Reading a nanobody interface on ribosomal protein uL22

The target is bacterial uL22, a protein of the large ribosomal subunit. The site considered here is mostly helical, bordered by a strand and a loop, and it mixes nonpolar side chains with charged ones. The binder is a nanobody (VHH).

Target sequence: MQMQARYIPSEYRALYRYARISPRKARLVVDVVRNKQVDEALAILSTMPHRAARMVEKVIASALANAIDQQEPDPKKLHVVKIWVDEGPRLKRLRPISRGMATIIQRRMCHIGVHLGYPERG

Starting nanobody sequence: EVQLVESGGGLVQPGGSLTLSCAASGFMFYVFDMAWYRQAPGKKRELVAGILVSGGTDYMDSVKGRFTISRDNAKNSVYLQMNSLRAEDTAVYYCATKQDFSDSFREENFRLWGQGTLVTVSS

This is the structural model for those sequences.
């Protein structure tokens, strides 16, 4: 294999499965950071009070750790080139309503995925 | 360059105090959970203290009340204040980052490690 002056782009990936947050709440956060440079994305997330923001920070941090392991020369310059939320399974919980009665509610989970890399030209 | 660099080790008498520092560079320090580990000669490396991004801390039983872990995200640094030092605290102390989604400080979850700083507690 011949390595030329042109760097072959790599994507560094992470997937946070079974995150205990609803897909809707997670999507609000991921939409804010999509296509941002990693340092800008993390700065934005740091100002957000939502629990989902902490989870998205962890997903990005995991992908950064993978980039560091693969000797990425400048991890701060990577971009959030793909980020998404998939609906996960639901957990059944009992919720008291009144007079000794309870209902079954479902707590939602999601999977949050991220790819870090360099954007295509244009 | 991505690295963790420990400093502050040295020779100290029993009952003395020492402050270890760990400076991070080349990555977004503030999004990683951090820990101090130590390894005495011929012993297994063991968790001393950990600190989460959220600020939550955990300590091994033998150092509770004597050691304090802290972090300063503005300086990209984590610290270990060690008081009432004992001979059994003699070890090489390592700083490390955690790369998983859990709040546990299991050694297998730490991938980036410093080179270590020697602490010797001797009369």
């Amino acid at each position: 294999m011949q390595m030329q002056a042109r760097y072959i782009p790599s994507e560094y990936r992470a997937l946070y499965r079974y995150a205990r947050i609803s897909p809707r709440k997670a999507r609000l956060v991921v939409d804010v950071v999509r296509n941002k440079q990693v340092d800008e994305a993390l700065a934005i997330l740091s100002t957000m009070p939502h629990r989902a923001a902490r989870m998205v920070e962890k997903v990005i941090a995991s992908a950064l750790a993978n980039a560091i392991d693969q000797q990425e020369p400048d991890p701060k310059k990577l971009h959030v080139v793909k980020i998404w939320v998939d609906e996960g399974p639901r957990l059944k919980r009992l919720r008291p309503i009144s007079r000794g009665m309870a209902t079954i509610i479902q707590r939602r989970m999601c999977h949050i995925g991220v790819h870090l890399g360099y954007p295509e030209r244009g | 360059e991505v690295q963790l660099v420990e400093s502050g080790g040295g020779l100290v008498q029993p009952g003395g105090s020492l402050t270890l520092s760990c400076a991070a560079s080349g990555f977004m320090f503030y999004v990683f959970d951090m820990a101090w580990y130590r390894q005495a000669p011929g012993k297994k490396r063991e968790l001393v203290a950990g600190i989460l991004v959220s600020g939550g801390t955990d300590y091994m039983d033998s150092v509770k009340g004597r050691f304090t872990i802290s972090r300063d995200n503005a300086k990209n640094s984590v610290y270990l204040q060690m008081n009432s030092l004992r001979a059994e605290d003699t070890a090489v102390y390592y700083c490390a980052t955690k790369q998983d989604f859990s709040d546990s400080f299991r050694e297998e979850n730490f991938r980036l490690w410093g080179q270590g700083t020697l602490v010797t507690v001797s009369s």

Nothing here has been assayed: all structures and all effects on binding are a model's predictions. Numbering runs sequentially along each chain and follows no antibody scheme. Each trial makes a change to the working design, meaning the best design so far, and is compared with it.

At the start, the binder's CDR1 loop places F27 against target I68, M28 against target D39, L42, L64 and K76, and Y30, V31 and F32 around target L42 and A61. In CDR3, Q99 meets target A65, and F101 lies against target L15, Y16, K58, V59 and S62. Binder D103 and R111 form salt bridges with target K58 and D69, respectively, while framework residue V2 touches target I68 and P75.

Might the F32M variant be expected to bind the target more poorly?

Prediction: Yes, poorer binding is expected. In CDR1, F32 rests on target A61, whereas the methionine variant cannot be placed on the target with confidence. A flat, rigid ring may cover the helix surface around a small alanine better than a flexible chain does.

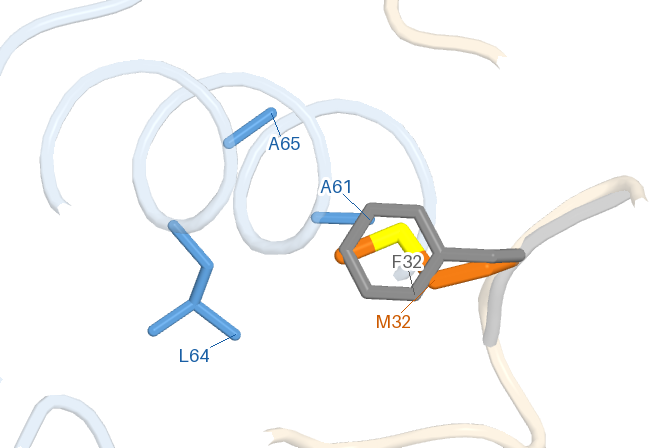
Close-up of F32M with target A61, L64 and A65, showing the old side chain in gray, the new one in orange and target residues in blue. Each close-up shows one of several predicted models, with close polar atoms joined by dashes; the discussion ignores those that don't recur across predictions.

Is V31Y bad news for binding?

Prediction: Yes, modelled binding suffers. Binder V31 sits against target L42 and A61, and with tyrosine there the model settles on no reliable arrangement. The space plausibly suits a compact side chain better than a large ring.

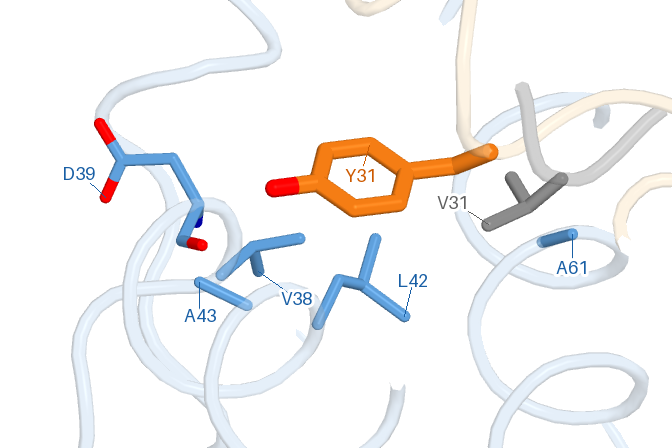
Close-up of V31Y with target V38, D39, L42, A43 and A61.

Suppose F32E is introduced. What happens to binding?

Prediction: Computed binding decreases. The ring that covers target A61 gives way to a carboxylate, and the binder's placement becomes uncertain. Burying a charge is generally costly, but since uncharged methionine also does worse, loss of the ring may be the shared cause.

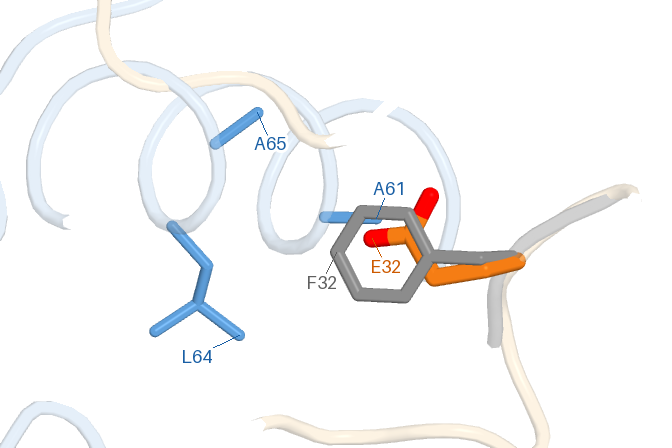
Close-up of F32E, laid onto the earlier design's pose, with target A61, L64 and A65.

If we swap in V31M, does the binder hold onto the target any differently?

Prediction: Yes, it is expected to hold less well. No dependable bound structure emerges to replace valine's contacts with target L42 and A61. Methionine is nonpolar too, so this trial and the tyrosine trial together suggest that valine's short, branched shape matters.

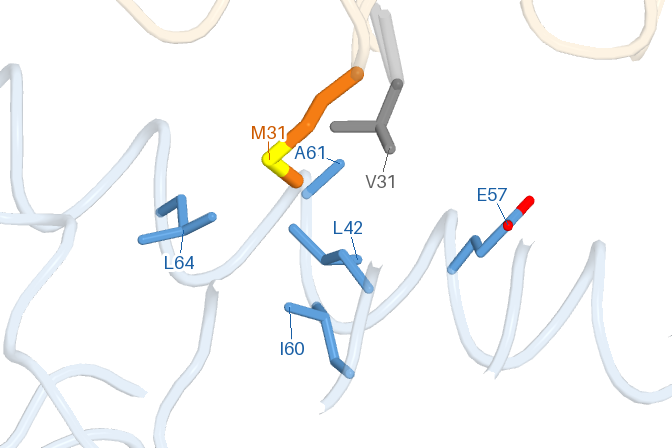
Close-up of V31M with target L42, E57, I60, A61 and L64.

Where does the Y30I variant stand relative to the working design?

Prediction: Behind it in computed binding. Binder Y30 leans on target L42, while the isoleucine variant's position is too uncertain for contacts to be assigned. A nonpolar side chain alone is apparently not enough at this CDR1 position.

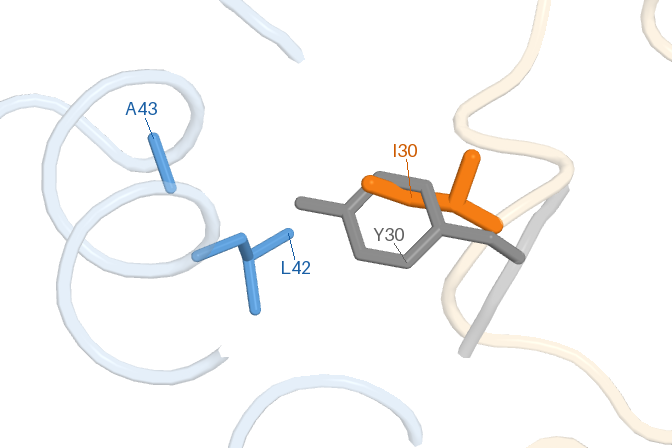
Close-up of Y30I with target L42 and A43.

How would R106L change the interaction with the target?

Prediction: It likely would not change it. Neither arginine nor leucine at this CDR3 position keeps up a contact with the target, which may explain why removing the charge matters so little. The starting sequence remains the working design.

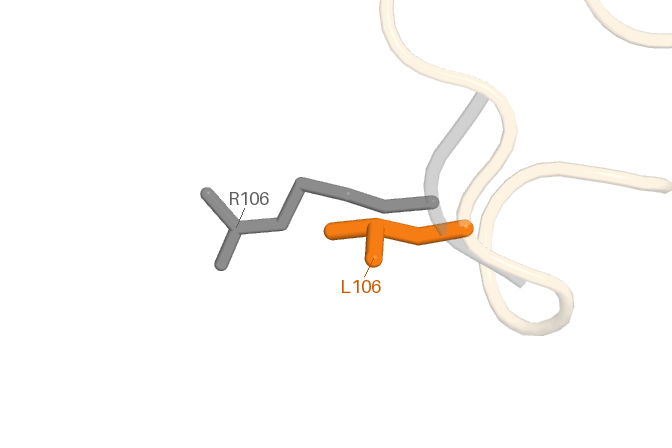
Close-up of R106L, with no target residue near enough to be drawn.

Might the M28P variant be expected to bind more poorly?

Prediction: No, it is expected to bind far better. Methionine at this CDR1 position touches target D39, L42, L64 and K76, while proline here contacts just the two leucines. Its compact nonpolar ring suits those partners, and its restricted backbone may hold the loop in a favorable shape. M28P enters the working design.

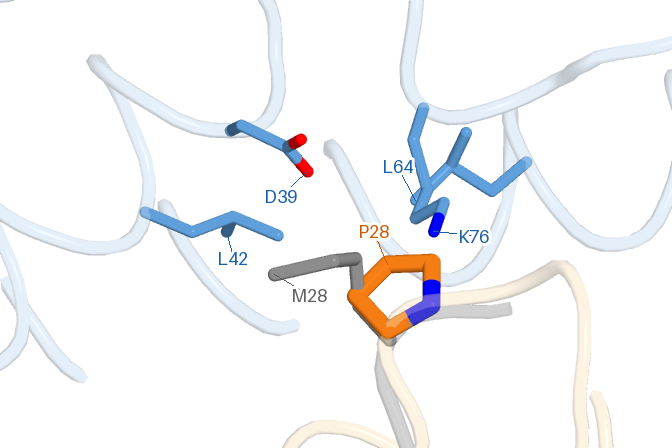
Close-up of M28P with target D39, L42, L64 and K76.

Is P28T bad news for binding?

Prediction: Yes, predicted binding falls. Threonine keeps the contact with target L42 but loses the one with L64. It also adds a hydroxyl beside a nonpolar patch and frees the backbone, either of which could contribute.

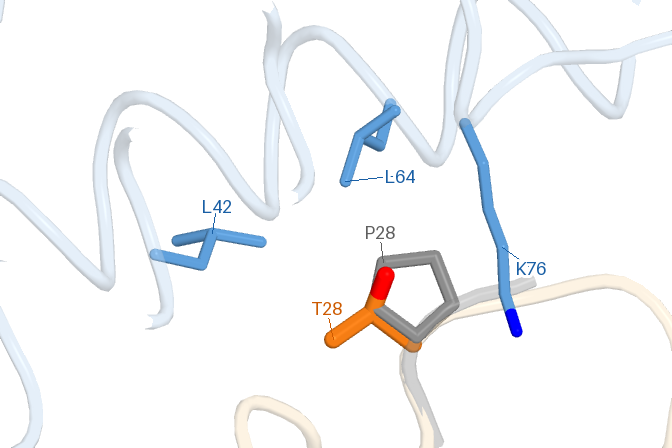
Close-up of P28T with target L42, L64 and K76.

Suppose G26H is introduced. What happens to binding?

Prediction: Modelled binding decreases. In CDR1, G26 only grazes target P75 and K76, and histidine brushes P75 alone. Such faint contacts do not explain the result, though glycine may allow a backbone shape that histidine resists.

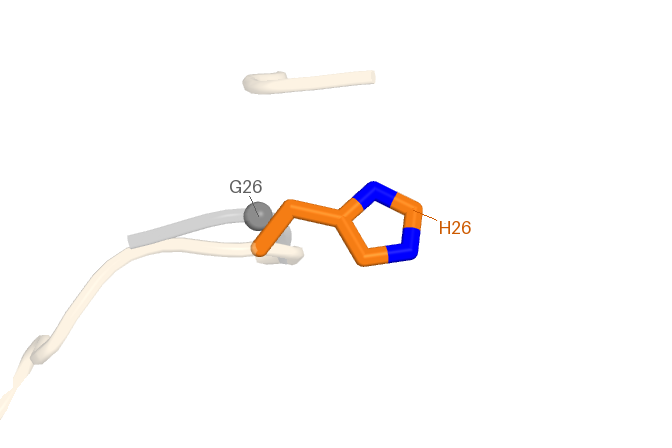
Close-up of G26H, with no target residue near enough to be drawn.

If we swap in D103Y, does the binder hold on any differently?

Prediction: Yes, its predicted hold loosens. In CDR3, D103 forms a salt bridge with target K58, whereas tyrosine finds no lasting partner. Losing the charge pair is the likely cost.

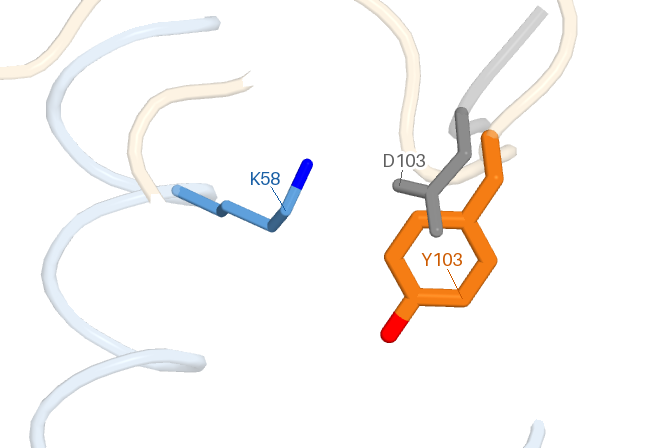
Close-up of D103Y with target K58.

Where does the R111K variant stand relative to the working design?

Prediction: Ahead of it in modelled binding. In CDR3, R111 lies against target D69 and forms a salt bridge with it. Lysine still touches D69, without the bridge, and also meets target A65. The slimmer side chain may fit this helix better while keeping a positive charge near the aspartate. R111K is carried forward with M28P.

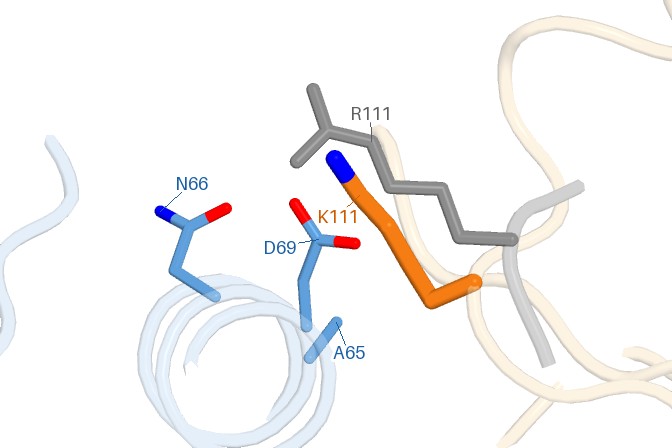
Close-up of R111K with target A65, N66 and D69.

How would Y30E change the interaction with the target?

Prediction: It would be expected to weaken it. In the current working design, binder Y30 makes a hydrogen bond to the backbone of target L42, while glutamate makes no persistent contact. A carboxylate cannot donate a hydrogen bond as tyrosine's hydroxyl can, which may account for the loss.

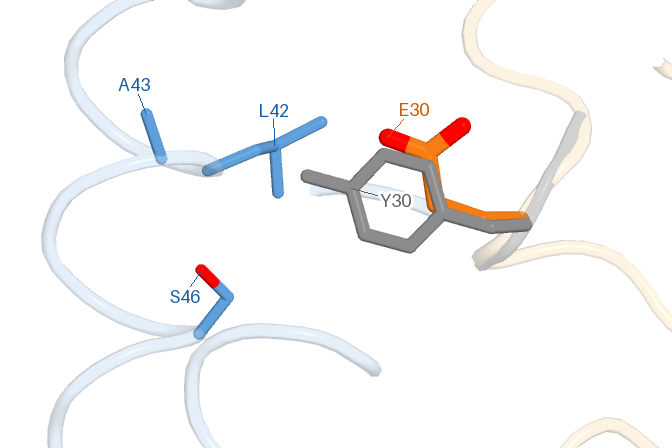
Close-up of Y30E with target L42, A43 and S46.

Might the F27V variant be expected to bind more poorly?

Prediction: Yes, far poorer binding is expected. Both side chains touch target I68, and binder F101 even gains a backbone hydrogen bond to target K58, so the contacts alone do not explain the drop. The larger ring may cover I68 more fully or support the shape of CDR1.

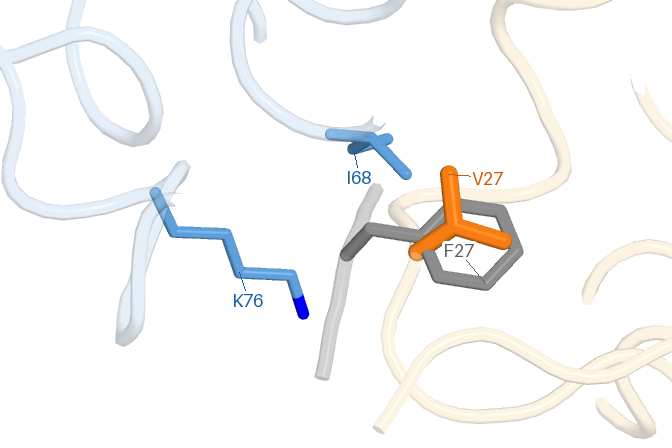
Close-up of F27V with target I68 and K76.

Is P28S bad news for binding?

Prediction: Yes, computed binding suffers greatly. Proline now nestles against target L42, L64 and K76, and serine trades all of this for a hydrogen bond to target D39. As with threonine, a small polar residue seems a poor substitute for proline's nonpolar fit and rigidity.

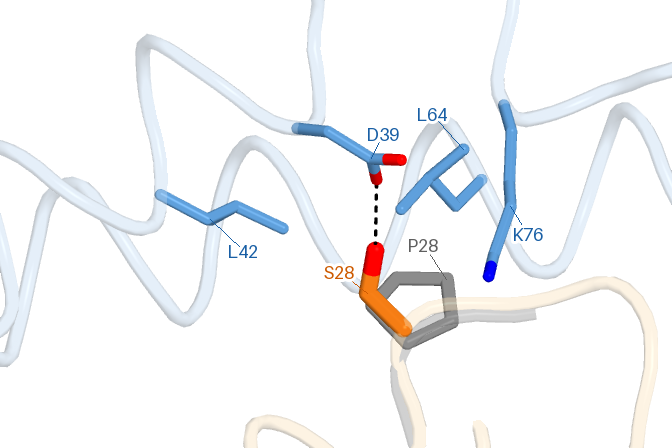
Close-up of P28S with target D39, L42, L64 and K76.

Suppose Y30R is introduced. What happens to binding?

Prediction: Modelled binding increases. Like tyrosine, arginine makes a hydrogen bond to the backbone of target L42, and it adds a contact with target S46 and a salt bridge with target E57. A long, positively charged hydrogen bond donor appears to suit this spot, consistent with the setbacks for isoleucine and glutamate. Y30R joins the working design.

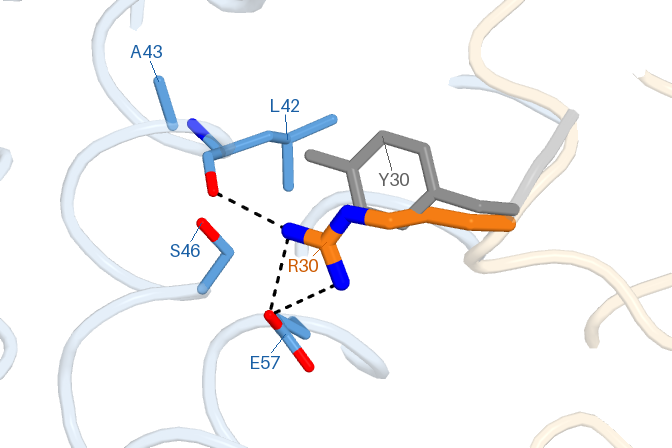
Close-up of Y30R with target L42, A43, S46 and E57.

If we swap in F27Y, does the binder hold on any differently?

Prediction: Not really; the expected hold is about the same. Tyrosine rests on target I68 as phenylalanine does. Set beside the valine trial, this suggests that the aromatic ring matters and the hydroxyl adds little. The working design keeps F27.

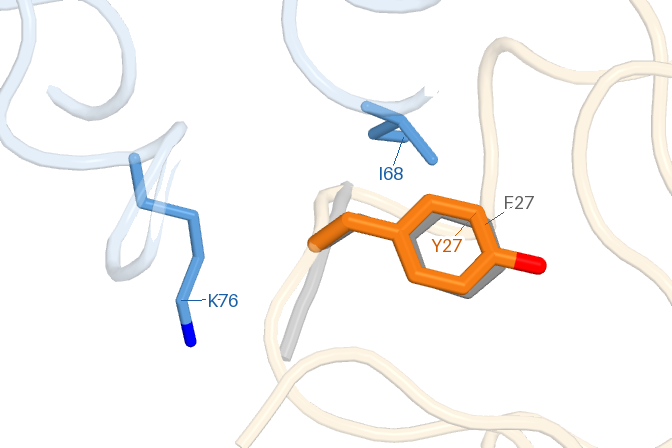
Close-up of F27Y with target I68 and K76.

Where does the R30S variant stand relative to the working design?

Prediction: Far behind it in predicted binding. Serine keeps none of arginine's contacts with target L42, S46 and E57, probably because it is too short. Binder V31 also loses a contact with target E57. Binder D103 regains its salt bridge with target K58, absent from the current working design, but that evidently does not compensate.

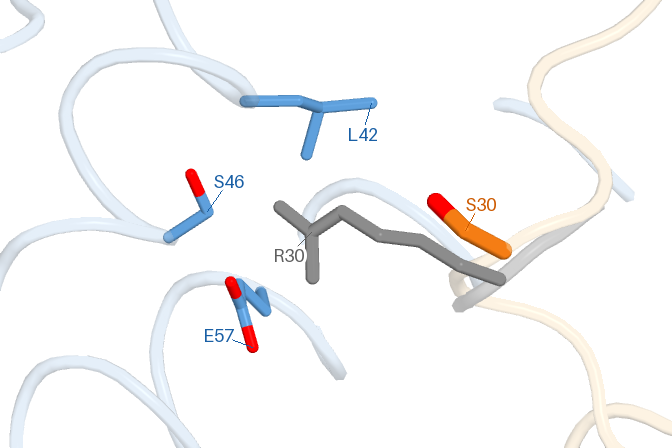
Close-up of R30S with target L42, S46 and E57.

The best design overall is M28P/Y30R/R111K. It is predicted to bind far better than the start, and its interface is modelled with confidence.

Final nanobody sequence: EVQLVESGGGLVQPGGSLTLSCAASGFPFRVFDMAWYRQAPGKKRELVAGILVSGGTDYMDSVKGRFTISRDNAKNSVYLQMNSLRAEDTAVYYCATKQDFSDSFREENFKLWGQGTLVTVSS

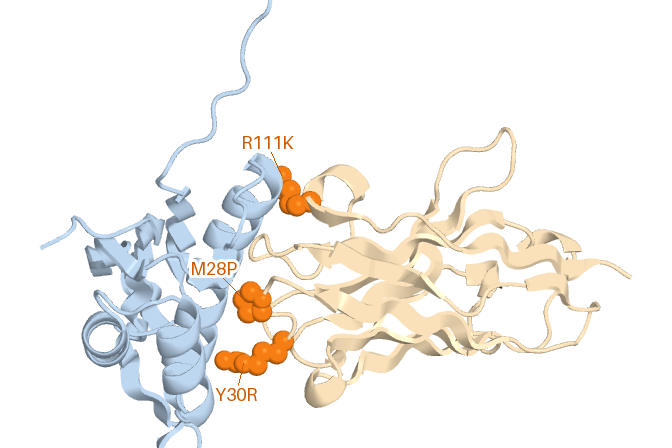
The whole final complex, with the target in pale blue, the binder in pale orange and the side chains changed by M28P/Y30R/R111K as orange spheres.

The predictions favor a binder whose CDR1 closely covers the nonpolar helix surface formed by target L42, A61, L64, A65 and I68. That means an aromatic ring at position 27 against target I68, proline at 28 against target L42, L64 and K76, a compact valine at 31, and phenylalanine at 32, which in the final design spans target A61, L64, A65 and I68. At position 30 they favor arginine, which reaches both the backbone of target L42 and the charge of target E57.

In CDR3, lysine is preferred to arginine at 111, beside target A65 and D69. Aspartate is preferred to tyrosine at 103, although its salt bridge is not part of the final interface. Binder F101 covers target L15, Y16, K58, V59 and S62, and binder V2, Q99 and L112 add further contacts, but no trial tests alternatives at these positions.

The predictions argue against small polar residues at 28, short or acidic ones at 30, larger ones at 31, removing the ring at 27 or 32, and histidine in place of G26. They also caution against judging a change by a single polar bond, since a variant can gain a hydrogen bond and fall far behind, or give up a salt bridge and move ahead.